# Substitutions in an antibody Fv directed at MAFp3

The target is aggregation factor core protein MAFp3 from Alphaproteobacteria, possibly a single domain of it: MLPKSILAATLGLLAATSLQAGVQVRFIEGAPKDRFVLTNVGACEVKASTLKIDLSQSAGRLIFDVTEKGAGVEVFQPLEFVEGAEALRQIPAVVDGQDSIELQIASLATGDKLAFTIDVDDTIGQREITVTGSEMEGATVSYSDADKVSTATFSSEALVNVTTKDC

The starting binder is an antibody Fv: VH: EVQLVQSGAEVKKPGSSVKVSCKASGYTSSLYAFSWVRQAPGQGLEWMGEIFPKSGVAYYAQKFQGRVTITADESTSTAYMELSSLRSEDTAVYYCARYDIIKPTLEYWGQGTLVTVSS VL: NFMLTQPHSVSESPGKTVTISCTRSSGSFLTNPVQWYQQRPGSAPTTVIYRNDERPSGVPDRFSGSIDSSSNSASLTISGLKTEDEADYYCQSSDTSNDDQVFGGGTKLTVL

A model of the two together, with the target as the first chain:
């Protein structure tokens, strides 16, 4: 039996003990609706805090598009929470052309999700019905509570992990 | 239909505490909080705090931080607001209300509880 | 904390239109929307507008809400005034930077 096999098992256990980031945020481009999914992948419940998604520095210079004025009834996409709305202190207001959204979190337990659909438009690229995930790169997610502020940046894979409060 | 019924009027001395109850009936949604709002005679509405019964998370107005405690008993659909170290300026009608997080708004209100603080 | 400032009173004749203002000292109604409540004497408040411009079921469409980002203000407009509209009106909003929900000082509407 080789010592290398024991070292490999030990490295696997050390990798399993790595700390996860607090909240993972994923943007999923879709038809008919773009979707944001926030998952508490950390060890601690997220309480009494704010999560802000800010598109202003995104590669596509993305904005939220929530009006029905430019199309028929079936094409406008208001903000809708599709999972985990009970984690919120209130449903945020979003106006057309806004480039950020603030989510006031009352309680998001470990492993729980908060998800919403909303139209997102680019302001730089070709006229497209949907936005690609790579256009999200450079957008940020900020976490804040009474004691802590942290910020993280979306990758070209439209994914980001933001650190939250330790417990 | 949702109804909120509060405990009866109270007369208290300065330095004491008061605990007002609010029992809810007739609702099916889980997307709510209990809020407490007071109104001194001839004055406006003043938010005191709220509790989300499912999580037990409470929020308090800074003015009342340290003097107010808001709790809920989900098994009885009842919320409580306790205000300590009472002063004459705490004389007011104390309302409970159901906060709908989706709209958002204080959608259903109790009848109010008059608390009189006098020496 | 932020403040919401309302005029102390407004008056107008039946059938006319009144607008009640609510000015926000800091933050934005874009991220923390305004609600409007009507309170008749001796009664608990009731919602007439939520989320800046939405009406609850049962509130007549002569009640409307709007916001103006340039002045950081909100407005409750009541057209076709009726004597039953005589009441106190409160705006309310929140602040994502602290825990407070805030009411305006209230506006007494008199219908003459």
């Amino acid at each position: 039996m080789l010592p290398k096999s024991i070292l490999a098992a030990t490295l696997g256990l050390l990798a399993a003990t790595s700390l996860q980031a607090g909240v993972q945020v994923r943007f999923i481009e879709g038809a008919p609706k773009d979707r944001f999914v926030l998952t508490n992948v950390g060890a601690c419940e997220v309480k009494a805090s704010t999560l802000k998604i800010d598109l202003s520095q995104s590669a596509g210079r993305l904005i939220f598009d929530v009006t029905e004025k430019g199309a028929g009834v079936e094409v406008f996409q208001p903000l809708e929470f599709v999972e985990g709305a009970e984690a919120l202190r209130q449903i945020p207001a979003v106006v057309d052309g806004q480039d950020s959204i603030e989510l006031q979190i009352a309680s998001l337990a470990t492993g729980d999700k908060l998800a919403f659909t909303i139209d997102v438009d680019d302001t730089i690229g070709q006229r497209e019905i949907t936005v690609t995930g790579s256009e999200m790169e450079g957008a940020t997610v900020s976490y804040s509570d009474a004691d802590k502020v942290s910020t993280a940046t979306f990758s070209s894979e439209a994914l980001v992990n933001v650190t939250t409060k330790d417990c | 239909e949702v109804q909120l019924v509060q405990s009866g009027a109270e007369v208290k001395k300065p330095g004491s505490s008061v605990k007002v109850s609010c029992k809810a009936s007739g609702y099916t949604s889980s997307l709510y909080a209990f809020s407490w709002v007071r109104q001194a005679p001839g004055q406006g509405l003043e938010w005191m705090g709220e509790i989300f019964p499912k999580s037990g998370v409470a929020y308090y107005a800074q003015k009342f931080q340290g003097r107010v405690t808001i709790t809920a008993d989900e098994s009885t659909s009842t919320a409580y607001m306790e205000l300590s170290s009472l002063r004459s300026e705490d004389t007011a009608v104390y309302y409970c209300a159901r906060y709908d997080i989706i709209k958002p708004t204080l959608e259903y209100w109790g009848q109010g509880t008059l608390v009189t603080v006098s020496s | 904390n932020f403040m919401l400032t309302q005029p102390h009173s407004v008056s107008e004749s039946p059938g006319k239109t009144v607008t009640i203002s609510c000015t926000r000292s800091s933050g934005s109604f874009l991220t923390n929307p305004v609600q409007w409540y009507q309170q008749r004497p001796g009664s608990a408040p009731t919602t007439v507008i939520y989320r800046n411009d939405e009406r609850p079921s049962g509130v007549p469409d002569r009640f409307s809400g709007s916001i103006d980002s340039s002045s950081n203000s909100a407005s409750l407009t009541i057209s076709g005034l009726k004597t039953e509209d005589e009441a106190d009106y409160y705006c309310q909003s929140s602040d994502t930077s602290n825990d407070d929900q805030v009411f305006g000082g209230g506006t007494k509407l008199t219908v003459l």

The site centres on a target loop, L88 to I91, flanked by helical A85 and E86, strand residues E102, Q104 and I105, and loop residues including K47, A48 and A106. Initially, target R89 forms a salt bridge with heavy E50 and lies against heavy F52, Y59 and I101, while target Q90 hydrogen-bonds to heavy Y99.

All structures and outcomes here are computed predictions, and no binding was measured. Numbering is sequential along each chain, and each variant is compared with its parent, the best design so far.

## Heavy F52->K and heavy I101->M

Set against the target, this variant shows a large loss in predicted affinity. In the parent, heavy F52 in CDR-H2 rests against target R89 and A106, and heavy I101 in CDR-H3 against target L88 and R89. The variant cannot be placed reliably. Lysine may be repelled by the arginine, but the two substitutions cannot be separated.

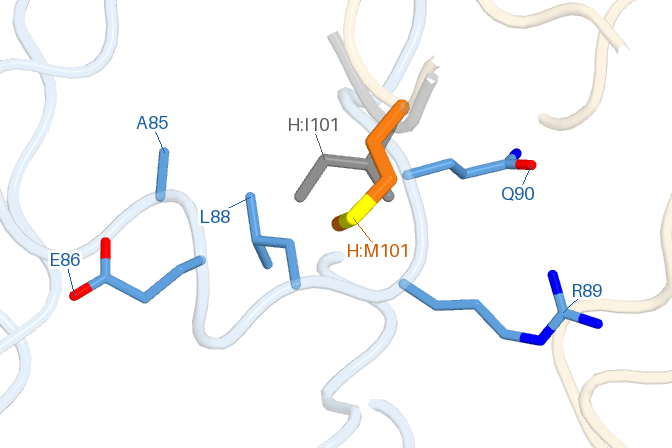
Heavy I101->M beside target L88, R89 and Q90, with the old side chain gray, the new one orange and target residues blue. Here and below, any dashes link polar atoms that lie close in one sampled model; some don't hold up in repeat predictions, and the text doesn't count them.

## Heavy S30->N and heavy G56->Q

The computed verdict is an improved binder. Neither original residue contacts the target steadily. Heavy N30 in CDR-H1 now grazes target E86, while heavy Q56 in CDR-H2 still has no lasting partner, so the contacts do little to explain the gain. Both substitutions are carried forward.

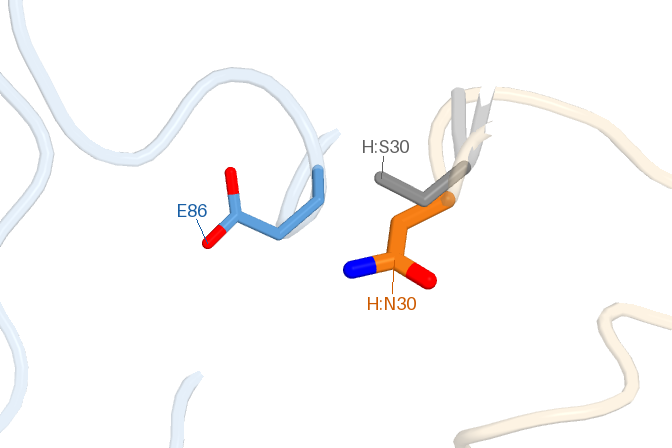
Heavy S30->N beside target E86.

## Heavy I101->S

This variant is predicted to be a worse binder. Serine keeps the backbone hydrogen bond to target I91 but gives up the packing against target L88 and R89. New contacts from heavy N30 to target E86 and heavy P104 to target Q90 do not compensate, suggesting that isoleucine's nonpolar bulk matters.

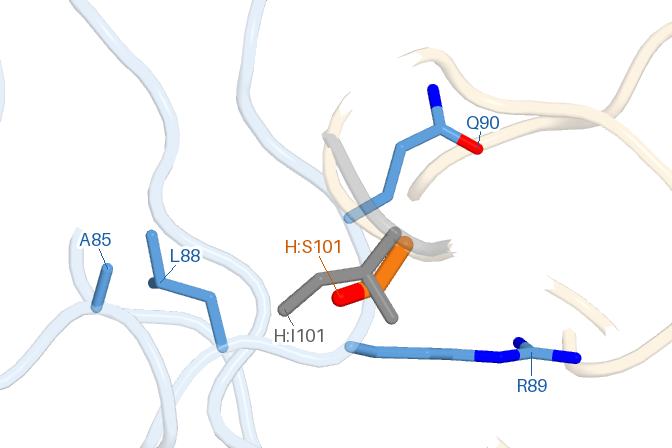
Heavy I101->S with target A85, L88, R89 and Q90.

## Heavy E50->W

This substitution renders the modelled binder far less potent at binding the target. It removes the CDR-H2 carboxylate that pairs with target R89, and no dependable binding arrangement emerges. Both the lost charge and crowding by the large indole ring are plausible causes.

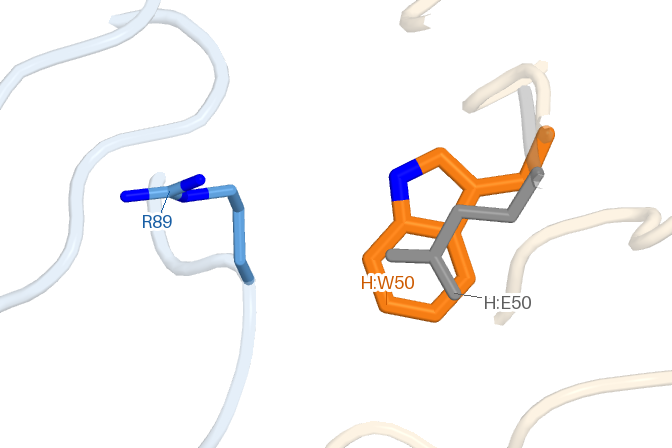
Heavy E50->W beside target R89.

## Heavy Y59->T and light P33->A

Assessed against the target, the pair brings a large drop in predicted affinity. In the parent, heavy Y59 in CDR-H2 lies against target R89, and light P33 in CDR-L1 against target A93. Both replacements are smaller and may withdraw packing surface, but the variant's placement is too uncertain to tell.

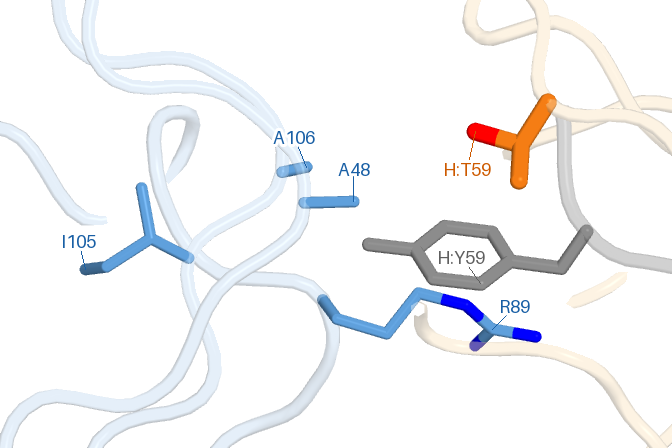
Heavy Y59->T with target A48, R89, I105 and A106.

## Heavy S55->R and heavy I101->D

Here the prediction is a severely impaired binder, with no well-defined complex. Heavy S55 in CDR-H2 had skimmed target K47 and S107, so arginine could meet a like charge. Aspartate puts a charge where heavy I101 met the nonpolar target L88. Either substitution, or both, may be responsible.

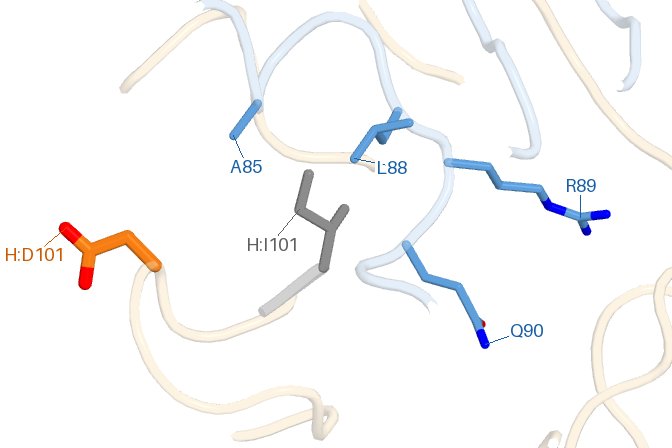
Heavy I101->D, with the variant laid onto the parent's pose, near target L88, R89 and Q90.

## Heavy V57->G and heavy Y59->F

This is probably a neutral change for modelled binding. Heavy V57 in CDR-H2 contacts target K47 and A106, whereas glycine only brushes the latter. Heavy F59 keeps target R89 and adds target A48 and A106, and further contacts appear elsewhere, including heavy K54 with target E86. Gains may offset losses, and the parent is retained.

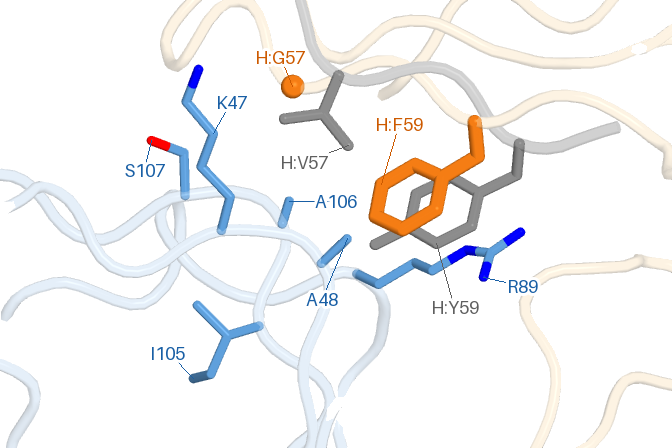
Heavy Y59->F and V57->G with target K47, A48, R89 and A106.

## Light Q101->R

This substitution is predicted to make the binder far more potent at binding the target. Glutamine at this CDR-L3 position only just reaches target R89 and Q90, whereas arginine hydrogen-bonds to target Q90. It also brings a like charge close to target R89, a cost that the longer side chain's bond seems to outweigh. This variant becomes the parent.

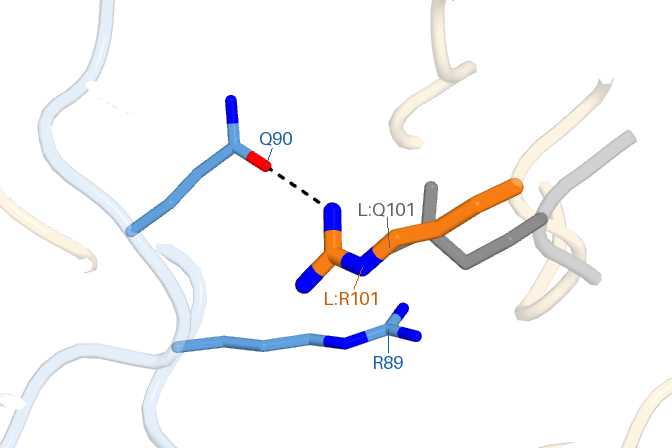
Light Q101->R beside target R89 and Q90.

## Heavy Y99->M

Against the target, this variant loses predicted affinity. The CDR-H3 tyrosine's hydrogen bond to target Q90 gives way to faint contact with target R89 and Q90, consistent with a need for its hydroxyl. Light D99 gains a salt bridge to target R89, but heavy V57 loses target K47 and light T96 loses its bond to target E102.

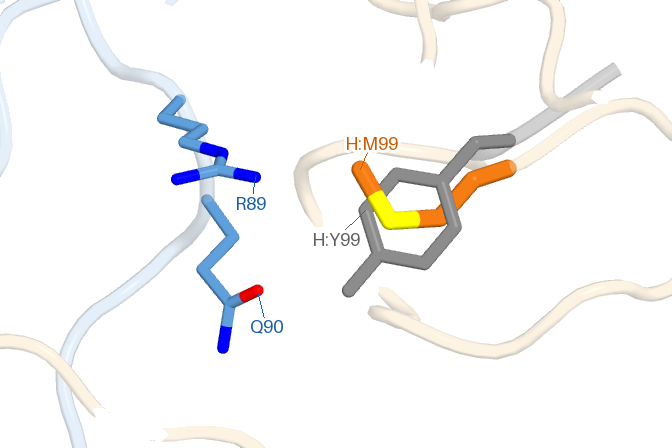
Heavy Y99->M beside target R89 and Q90.

## Heavy L106->M and light D99->S

The modelled verdict is an equivalent binder, and the parent stays. Heavy position 106 in CDR-H3 has no steady target contact with either residue. Light position 99 in CDR-L3 bonds to target R89 through the backbone, which may explain why serine serves as well. Heavy I102 loses contact with target I91 at no evident net cost.

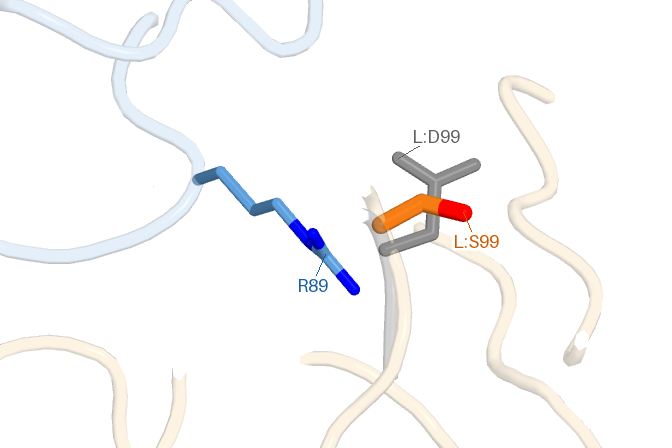
Light D99->S beside target R89.

## Heavy V57->T

Predicted binding is probably unaffected. Threonine, similar in shape to valine, keeps target A106, exchanges target K47 for A48, and hydrogen-bonds to the target A106 backbone. Heavy S55 also gains a backbone bond to target K47. These bonds may merely repay the cost of displacing water, and the substitution is not kept.

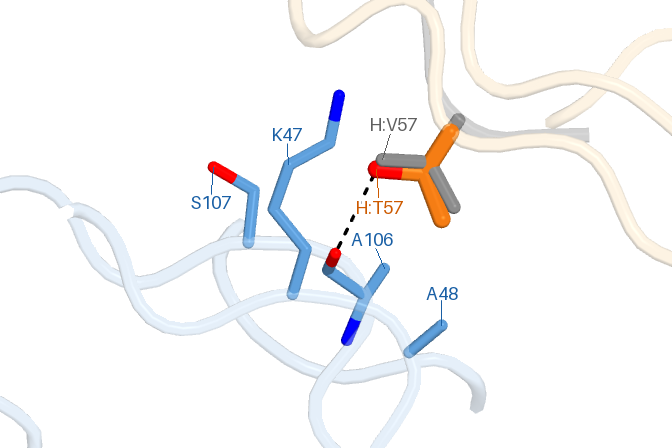
Heavy V57->T with target K47, A48, A106 and S107.

## Light S94->G

This substitution leaves the binder neither more nor less potent in the prediction. The CDR-L3 serine has only glancing contact with target Q90, and glycine has no steady contact, so little appears to be at stake. The parent is unchanged.

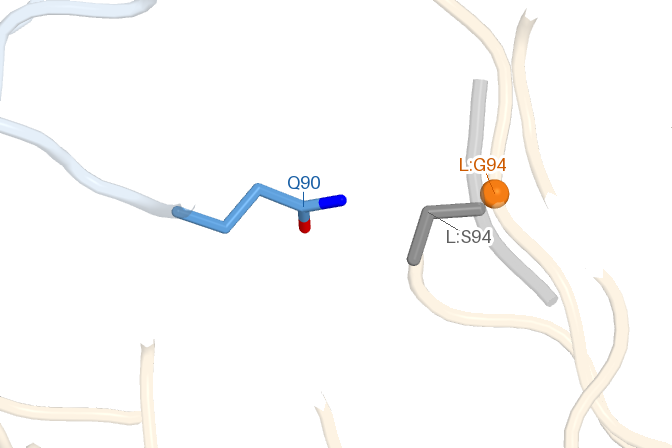
Light S94->G beside target Q90.

## Light R101->W

Evaluated against the target, this variant suffers a large loss in computed affinity. Tryptophan loses the hydrogen bond to target Q90 and scarcely meets target R89. Heavy L31, Y59 and I102 also lose target A85, A48 and I91, respectively, although light D99 gains polar bonds to target R89 and Q104. Both glutamine and tryptophan lack the bond to target Q90 and fare far worse than arginine, which supports its importance.

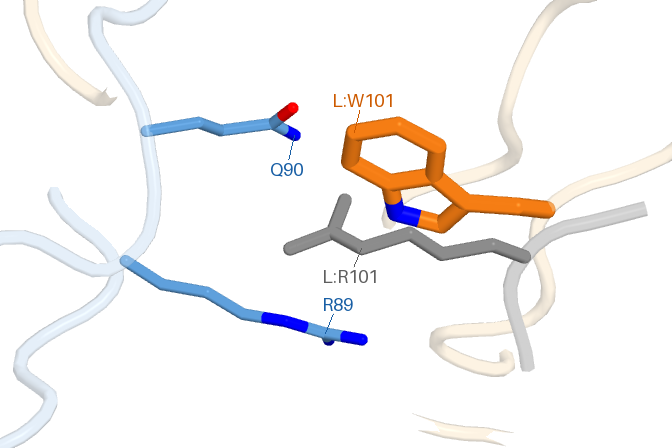
Light R101->W beside target R89 and Q90.

## Heavy F52->M and light D99->Y

The verdict is an impaired binder in the prediction. Heavy M52 retains target R89 but not A106, while light Y99 keeps the backbone bond and adds packing against target R89 and Q104. Heavy V57 loses target K47, and heavy Y59 loses target A48 and I105. The phenyl ring may brace CDR-H2, although its role is not isolated.

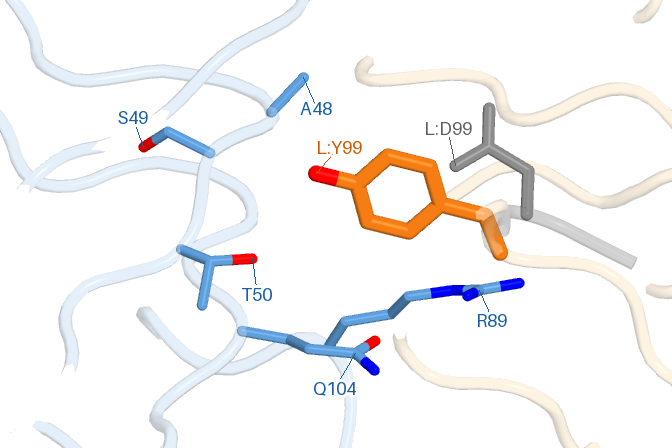
Light D99->Y with target A48, T50, R89 and Q104.

## Heavy V57->T and heavy Y99->M

This combination is expected to bind worse. Heavy T57 again bonds to the target A106 backbone, while heavy M99 forfeits the bond to target Q90 and only brushes target R89. Since threonine alone is neutral and methionine alone is harmful, the loss probably comes from heavy Y99->M.

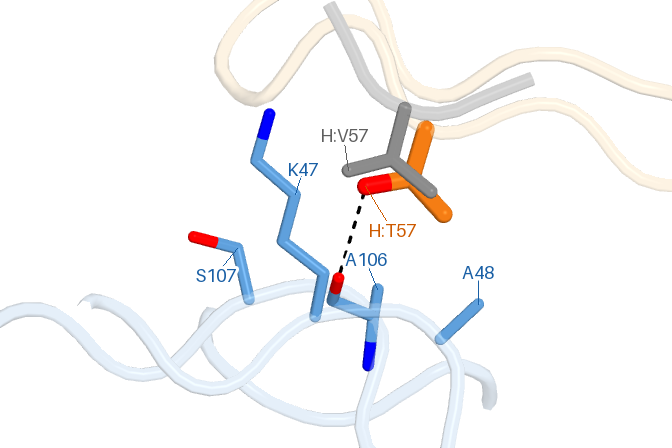
Heavy V57->T near target K47, A48, A106 and S107.

## Heavy I102->L and light T96->I

Together these render the modelled binder far less potent at binding the target. Leucine preserves the CDR-H3 contact with target I91. In CDR-L3, light I96 loses threonine's hydrogen bond to target E102, keeps target Q104, and now meets target R89 and Q90, with a backbone bond to the former. Light D99 trades its backbone bond to target R89 for a salt bridge, while heavy I101 loses target Q90 and light P33 loses target A93. The missing hydroxyl is a plausible cause, but neither substitution is tested alone.

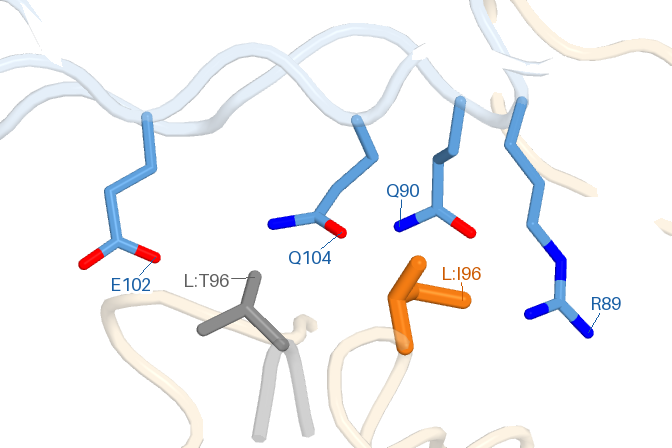
Light T96->I with target R89, Q90, E102 and Q104.

## The resulting design and the target's preferences

The best design carries heavy S30->N, heavy G56->Q and light Q101->R. It is predicted to bind far better than the start, with a confidently modelled interface.

Its sequence is: VH: EVQLVQSGAEVKKPGSSVKVSCKASGYTSNLYAFSWVRQAPGQGLEWMGEIFPKSQVAYYAQKFQGRVTITADESTSTAYMELSSLRSEDTAVYYCARYDIIKPTLEYWGQGTLVTVSS VL: NFMLTQPHSVSESPGKTVTISCTRSSGSFLTNPVQWYQQRPGSAPTTVIYRNDERPSGVPDRFSGSIDSSSNSASLTISGLKTEDEADYYCQSSDTSNDDRVFGGGTKLTVL

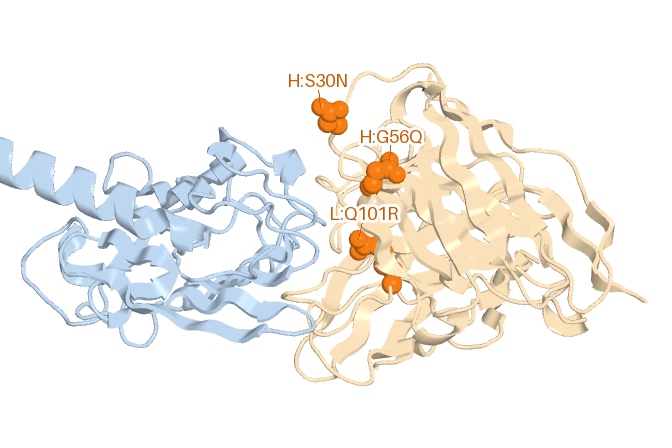
The final complex, with the target pale blue, the binder pale orange and side chains that differ from the start as orange spheres.

The predictions favor a binder that surrounds target R89 with an acid at heavy 50, aromatic rings at heavy 52 and 59, and a branched hydrophobic residue at heavy 101, although the evidence for the rings comes from paired substitutions. They also favor long hydrogen-bonding side chains for target Q90, namely tyrosine at heavy 99 and arginine at light 101. Less certainly, light 96 should keep a hydroxyl for target E102.

Heavy 57 and 106 and light 94 and 99 tolerate some variation. The changes to avoid are tryptophan at heavy 50 or light 101, a small polar residue at heavy 101, and any substitution that sacrifices a hydrogen bond to target Q90.